Nanobody substitutions against a phage integrase SAM-like domain

Target, an N-terminal phage integrase SAM-like domain-containing protein from Bacillota: MTFADFIQLYMKDFEERVKPSTKANKVHPIELKIILFFGKKVLEGIKPTDVHKWQNELKNYRNKNSEGYSETYLRSINNQLTAIFNYAVKYYGLKENPCHKAGTSL

Starting nanobody (VHH): QVQLQESGGGLVQAGGSLRLSCAASGRTDDLFAVGWFRQAPGKEREFVAAVVLIVGFTYYADSVKGRFTISRDNAKNTVFLQMNSLKPEDTAVYYCAGNLNSPRVLDPEEYDYWGKGTQVTVSS

Predicted complex (target, then binder):
Amino acid sequence: MTFADFIQLYMKDFEERVKPSTKANKVHPIELKIILFFGKKVLEGIKPTDVHKWQNELKNYRNKNSEGYSETYLRSINNQLTAIFNYAVKYYGLKENPCHKAGTSL
Amino acid sequence: QVQLQESGGGLVQAGGSLRLSCAASGRTDDLFAVGWFRQAPGKEREFVAAVVLIVGFTYYADSVKGRFTISRDNAKNTVFLQMNSLKPEDTAVYYCAGNLNSPRVLDPEEYDYWGKGTQVTVSS
Repeated sequence: MTFADFIQLYMKDFEERVKPSTKANKVHPIELKIILFFGKKVLEGIKPTDVHKWQNELKNYRNKNSEGYSETYLRSINNQLTAIFNYAVKYYGLKENPCHKAGTSL
Repeated sequence: QVQLQESGGGLVQAGGSLRLSCAASGRTDDLFAVGWFRQAPGKEREFVAAVVLIVGFTYYADSVKGRFTISRDNAKNTVFLQMNSLKPEDTAVYYCAGNLNSPRVLDPEEYDYWGKGTQVTVSS
């Protein structure tokens, strides 16, 4: 199964906790940033190097004003990815969480 | 290289329903999300609804929640907007838009492809 398939199961198990906001706003949903990078990857094939590459891309991002993401935001999105993979390990038979061996550049 | 074409607009009385269609062609596998936006005369374009294609997550503006439903067909080449309980304030040109790679699905500036629009007019 792909990460996108898994995230649908994850979201169903947490019925309303992380449902995309029904409120119109311009803030990035953390889940959609994760889905953009990992969505088409096979869940069991995601390696620590994929997580490390993702972390570096987030850390190096700059907008038009040369502003990057805050440390608090980067920590929050990394924690969400870690929690998603911990859930996969606990309930869906994933052998190990790739976030644990990625190191952290965030 | 995605082309979007809206259809299904028209004139309807308040309380009525319309179903808009957005046909996508070209390199549609590259789309992350499809959104509906609307613009009334003298107003800025506003978000209506979106679907993230790979996961099926849907988003709605508060003004349409519970009345409008975004959906797609099994081929993923057509996105629909079912508009129920229509009000005169829903009168606008409705645009279908395609988002290649942005998580900001409510933000019209993050959409790369736009249809020409279809007029929806709700009379009292």

The site combined a helical surface on the target, including Ala4, Gln8, Met11, Leu32, Lys33, Ile35 and Leu36, with the loop from Asn25 to His28 and the loop residues Lys40, Tyr61, Lys64 and Tyr69. Residues are numbered sequentially along each chain, without an antibody numbering scheme. Nothing was tested at the bench, and all structures and binding outcomes were computed. Each trial made substitutions in the best nanobody so far, called the parent.

Trial 1 made Tyr59Ile in CDR2, where the tyrosine lay against target Leu32. With isoleucine in place, predicted binding was much weaker than for the parent. No reliable pose emerged. The shorter, branched side chain may have been unable to reach Leu32 in the starting arrangement.

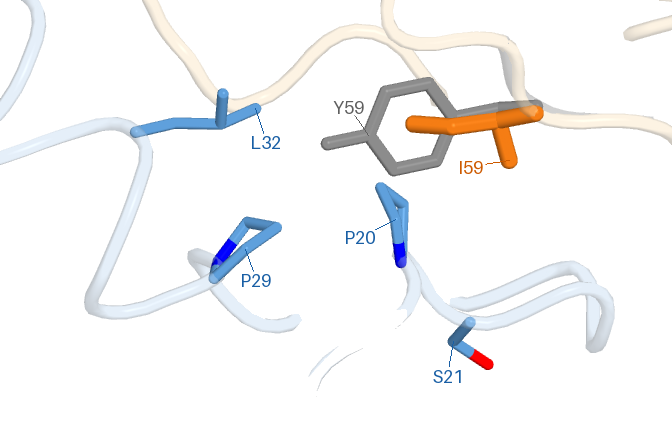
Tyr59Ile overlaid on the parent's pose near target Pro29 and Leu32, with the old side chain gray, the new one orange and target residues blue. Throughout, dashed lines are the polar contacts of just the one model drawn; the discussion ignores those that don't recur across predictions.

Trial 2 combined Val52Gly and Val55Ile in CDR2 with Pro103Ile in CDR3. Val52 had touched target Leu32, Val55 had met Ala4, Gln8 and Ile35, and Pro103 had rested on Leu32 and Lys33. The modelled binder held the target far less firmly and could not be placed with confidence. Glycine removed a nonpolar contact while the isoleucines added bulk, and any of these changes could have been responsible.

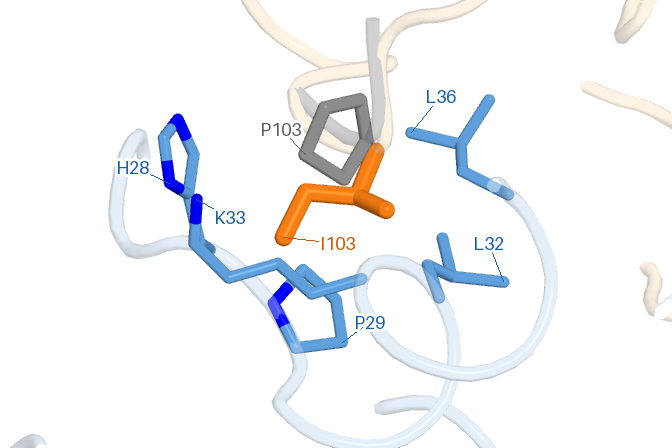
Pro103Ile overlaid on the parent's pose near target Leu32, Lys33 and Leu36.

Trial 3 made Phe57Trp in CDR2, with Leu106Met and Pro108Glu in CDR3. Phe57 had contacted target Met11 and Ile35, while the other two had no consistent contact. The set was predicted to stabilize binding, and all three substitutions were carried forward. The pose shifted, and Trp57 lay against target His28, Glu31, Leu32 and Ile35. The larger indole ring plausibly covered more of this surface. Met106 and Glu108 stayed out of steady contact, but an indirect contribution could not be excluded.

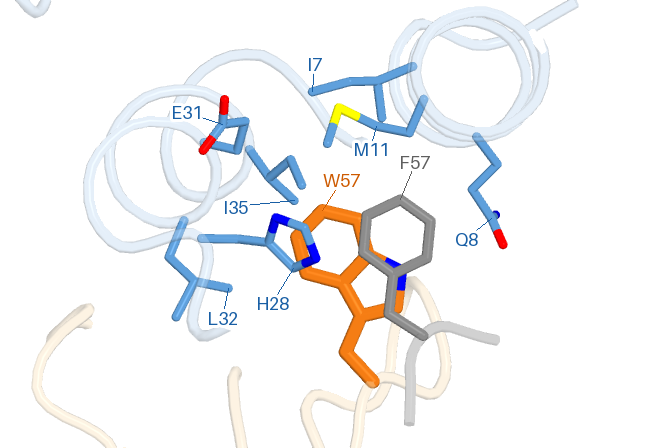
Phe57Trp among target Met11, His28, Glu31, Leu32 and Ile35.

Trial 4 paired Tyr59Thr with Val105Ile in CDR3. In the shifted pose Tyr59 touched target Val27, and Val105 touched target Leu32. Predicted affinity increased relative to the parent, and both substitutions were kept. Each new residue retained its predecessor's partner. Trp57 also gained contact with target Lys26 and Val27, and binder Thr58 formed a backbone-to-backbone hydrogen bond with target Asn25. A smaller residue at 59 may have let CDR2 approach the target loop, while isoleucine may have fitted Leu32 more fully. The similarly branched isoleucine had fared badly at 59 in trial 1, so polarity, the changed pose or the accompanying substitution probably mattered too.

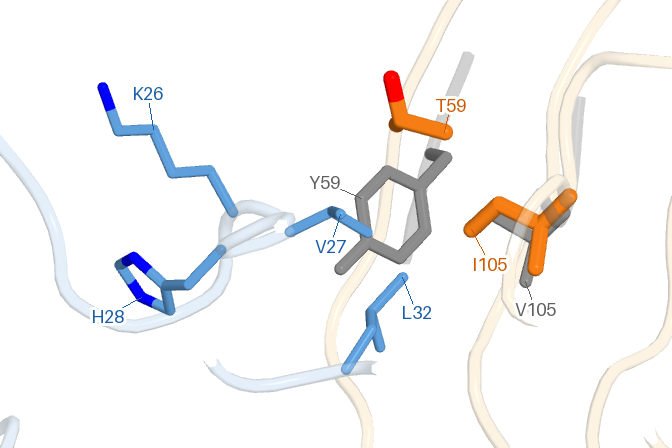
Tyr59Thr and Val105Ile beside target Lys26, Val27, His28 and Leu32.

Trial 5 made Pro103Ala and Tyr111Asp, both in CDR3. Pro103 now sat against target Leu32, Lys33 and Leu36, and Tyr111 had no lasting target contact. The pair was predicted to render the binder far less potent at binding. Ala103 only grazed target Lys33, Leu36 and Tyr69, and Asp111 made no steady contact. Binder Phe32 lost target Leu32, and Trp57 lost Lys26 and Val27. Alanine may have offered too little in place of the proline ring, or removing the tyrosine may have unsettled CDR3.

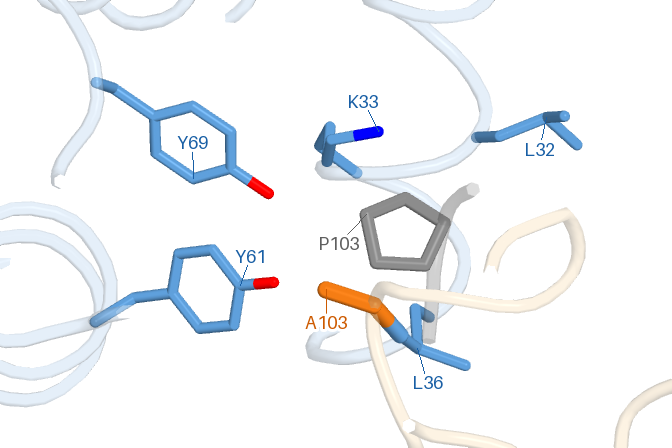
Pro103Ala near target Leu32, Lys33, Leu36 and Tyr69.

Trial 6 made Asn101Gly, replacing a CDR3 residue that only brushed target Leu36. The computed outcome was a large loss of binding, with no dependable pose. So slight a contact did not explain the result. Glycine allows more backbone freedom and may have loosened a loop that the asparagine helped to shape.

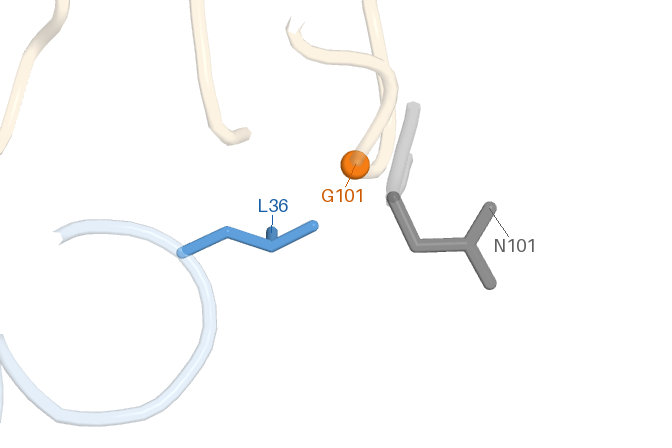
Asn101Gly near target Leu36.

Trial 7 made Phe32Thr in CDR1, where the ring covered target Leu32, Ile35 and Leu36. With threonine in place, predicted binding was much weaker than for the parent, and the complex had no well-defined arrangement. A small, partly polar side chain probably could not span this hydrophobic patch.

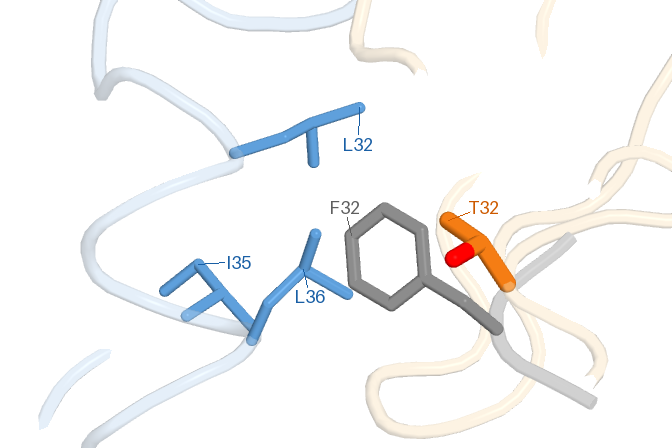
Phe32Thr facing target Leu32, Ile35 and Leu36.

Trial 8 made Trp57Phe, restoring the starting residue. The tryptophan had reached along the target loop from Asn25 to His28 and on to Glu31, Leu32 and Ile35. The binder was predicted to hold the target much less firmly, and no trustworthy pose was found. Phenylalanine had served in the starting design, so the shifted interface had apparently come to depend on the larger ring. This isolated the value of Trp57 in the current parent.

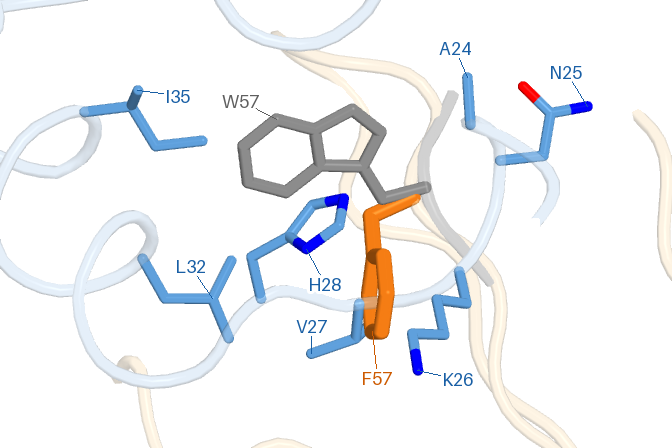
Trp57Phe overlaid on the parent's pose beside target Asn25 to His28, Leu32 and Ile35.

Trial 9 combined Phe32Gly with Ile54Tyr in CDR2. Phe32 had covered target Leu32, Ile35 and Leu36, and Ile54 had fitted against Ala4, Ile35 and Gly39. The pair was predicted to be strongly destabilizing for binding and left the pose unresolved. Given trial 7, removing the phenylalanine ring may have been enough, so the effect of tyrosine at 54 remained unknown.

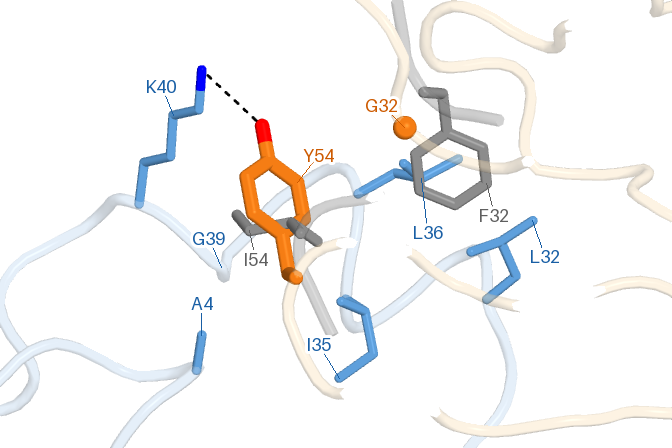
Ile54Tyr and Phe32Gly near target Ala4, Leu32, Ile35, Leu36 and Gly39.

Trial 10 made Trp57Ser, replacing the ring that bridged the target's Asn25 to His28 loop and the helix bearing Leu32 and Ile35. Predicted affinity decreased sharply relative to the parent, and the binder had no convincing placement. Serine offered very little surface to bury, which agreed with trial 8 in suggesting that this position needed a broad side chain.

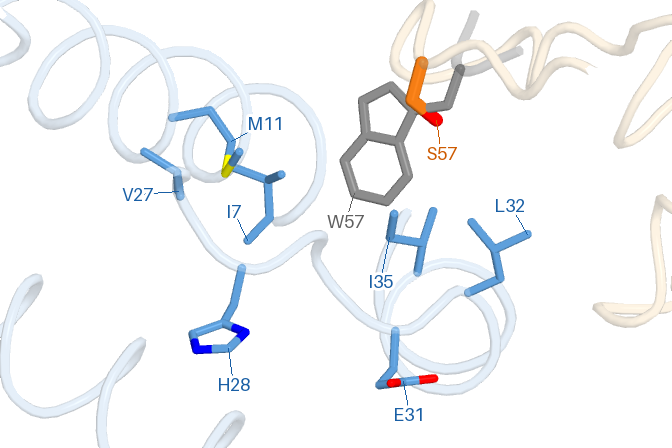
Trp57Ser among target Val27, His28, Glu31, Leu32 and Ile35.

Trial 11 made Ile105Phe, where the isoleucine rested on target Leu32. The modelling suggested that this rendered the binder less potent at binding. Phe105 kept Leu32 and also reached target Val27, so the contacts alone did not account for the decline. A flat, rigid ring may have matched the space less well than a branched aliphatic side chain.

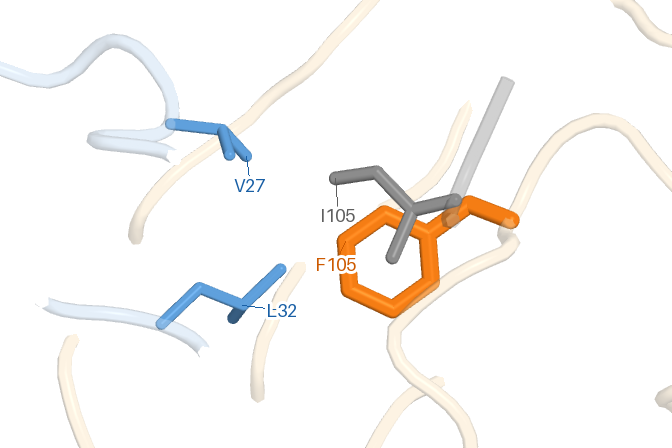
Ile105Phe beside target Val27 and Leu32.

Trial 12 made Phe32Tyr and Pro103Tyr. Both old residues touched target Leu32 and Leu36, with Phe32 also meeting Ile35 and Pro103 meeting Lys33. The predicted outcome was a large loss of binding, without a credible pose. Tyrosine at 32 may have pushed a hydroxyl into a nonpolar patch, and at 103 it may have been too bulky. The trial could not separate these effects.

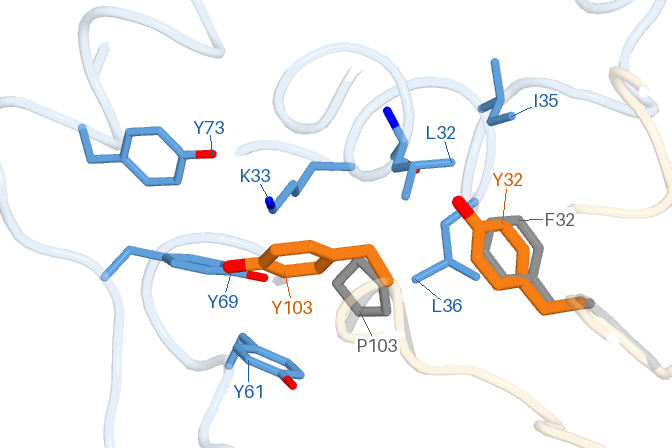
Pro103Tyr and Phe32Tyr overlaid on the parent's pose near target Leu32, Lys33, Ile35 and Leu36.

Trial 13 made Val52Tyr and Asn101Trp. Val52 had contacted target Leu32, and Asn101 had lightly touched target Leu36. With both in place, computed binding was far weaker than for the parent, and the binder's position was uncertain. Either large ring could have crowded the interface or distorted its own loop.

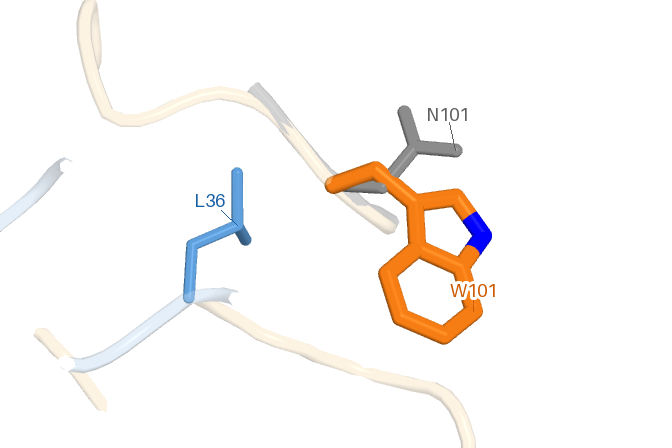
Asn101Trp overlaid on the parent's pose near target Leu36.

Trial 14 paired Val55Thr with Glu109Gln in CDR3. Val55 had nestled against target Ala4, Gln8 and Ile35, while Glu109 had made marginal contact with target Lys64. The modelled binder held the target much less firmly and gave no reliable pose. Both substitutions roughly preserved shape, which pointed to chemistry: a hydroxyl introduced into a largely nonpolar contact, a negative charge lost near a lysine, or both.

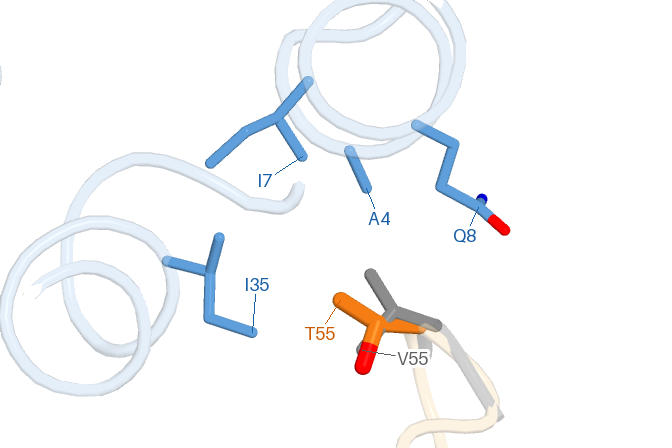
Val55Thr overlaid on the parent's pose near target Ala4, Ile7, Gln8 and Ile35.

Trial 15 made Gly56Leu in CDR2, where the glycine just reached target Asn25. The substitution was predicted to destabilize binding greatly. Leu56 found no steady partner. Its neighbor Trp57 gained target Ile7 but lost Lys26 and His28, and the backbone hydrogen bond from Thr58 to target Asn25 disappeared. Glycine probably permitted a backbone shape that held CDR2 against the target loop.

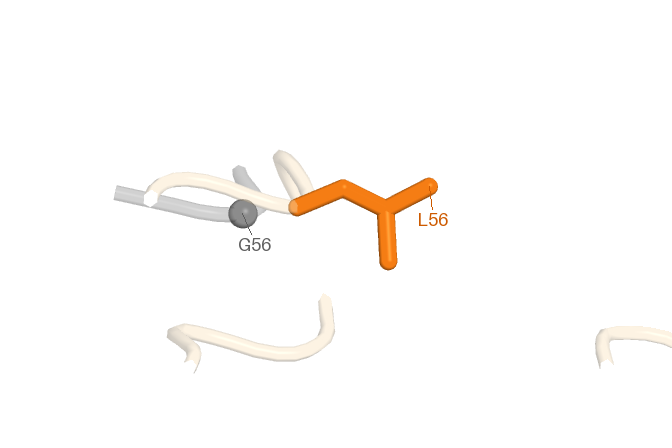
Gly56Leu, with no target residue near enough to be drawn.

Trial 16 made Pro103Asp, replacing the ring that lay on target Leu32, Lys33 and Leu36. Predicted affinity increased relative to the parent, and the substitution was kept. Asp103 gave up Leu36, retained Leu32 and formed a salt bridge with Lys33. The charge pairing probably outweighed the lost nonpolar contact. Alanine, isoleucine and tyrosine could not have made that pairing, although each had been tried only alongside other substitutions.

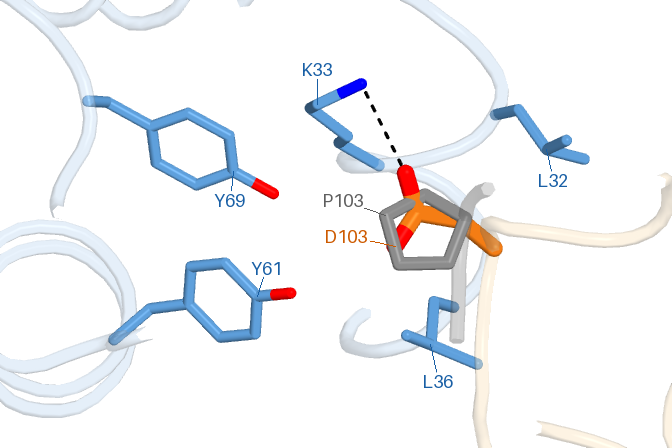
Pro103Asp near target Leu32, Lys33 and Leu36.

The best design came from trial 16 and carried Phe57Trp, Tyr59Thr, Pro103Asp, Val105Ile, Leu106Met and Pro108Glu. It was predicted to bind far better than the starting nanobody, with a confidently modelled interface.

Final nanobody: QVQLQESGGGLVQAGGSLRLSCAASGRTDDLFAVGWFRQAPGKEREFVAAVVLIVGWTTYADSVKGRFTISRDNAKNTVFLQMNSLKPEDTAVYYCAGNLNSDRIMDEEEYDYWGKGTQVTVSS

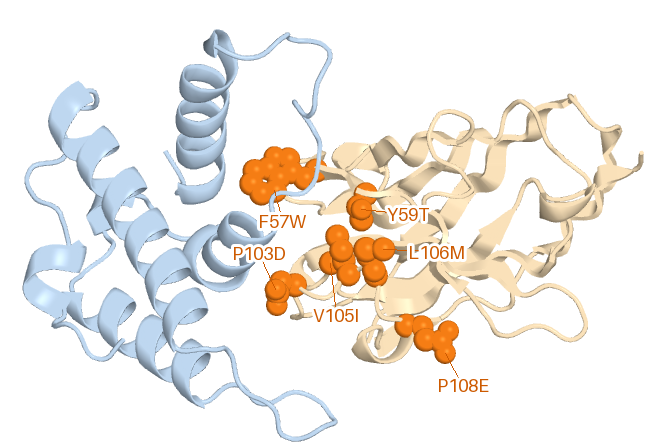
The final complex, with the target pale blue, the binder pale orange and side chains that differ from the start as orange spheres.

The predictions favored nonpolar cover for target Leu32, Ile35 and Leu36, supplied by the binder's Phe32 together with the aliphatic Val52, Ile54, Val55 and Ile105. They favored tryptophan at 57 to span helix and loop. Gly56 and Thr59 flanked it in an arrangement that let the Thr58 backbone hydrogen-bond to the backbone of target Asn25 and Val27. Around this core they favored an acidic residue at 103 facing target Lys33. The final model also paired binder Glu109 with target Lys64 and had hydrogen bonds from binder Arg104 to target Tyr61 and from binder Asp29 to target Lys40, though none of these was tested on its own.

The predictions argued against shrinking Phe32 or Trp57, putting phenylalanine at 105, and replacing Gly56 with leucine or Asn101 with glycine, even though those last two positions hardly touched the target. Glycine or tyrosine at 52, tyrosine at 32 or 54, isoleucine or threonine at 55 and tryptophan at 101 appeared only in unfavorable combinations, so the case against each was less certain.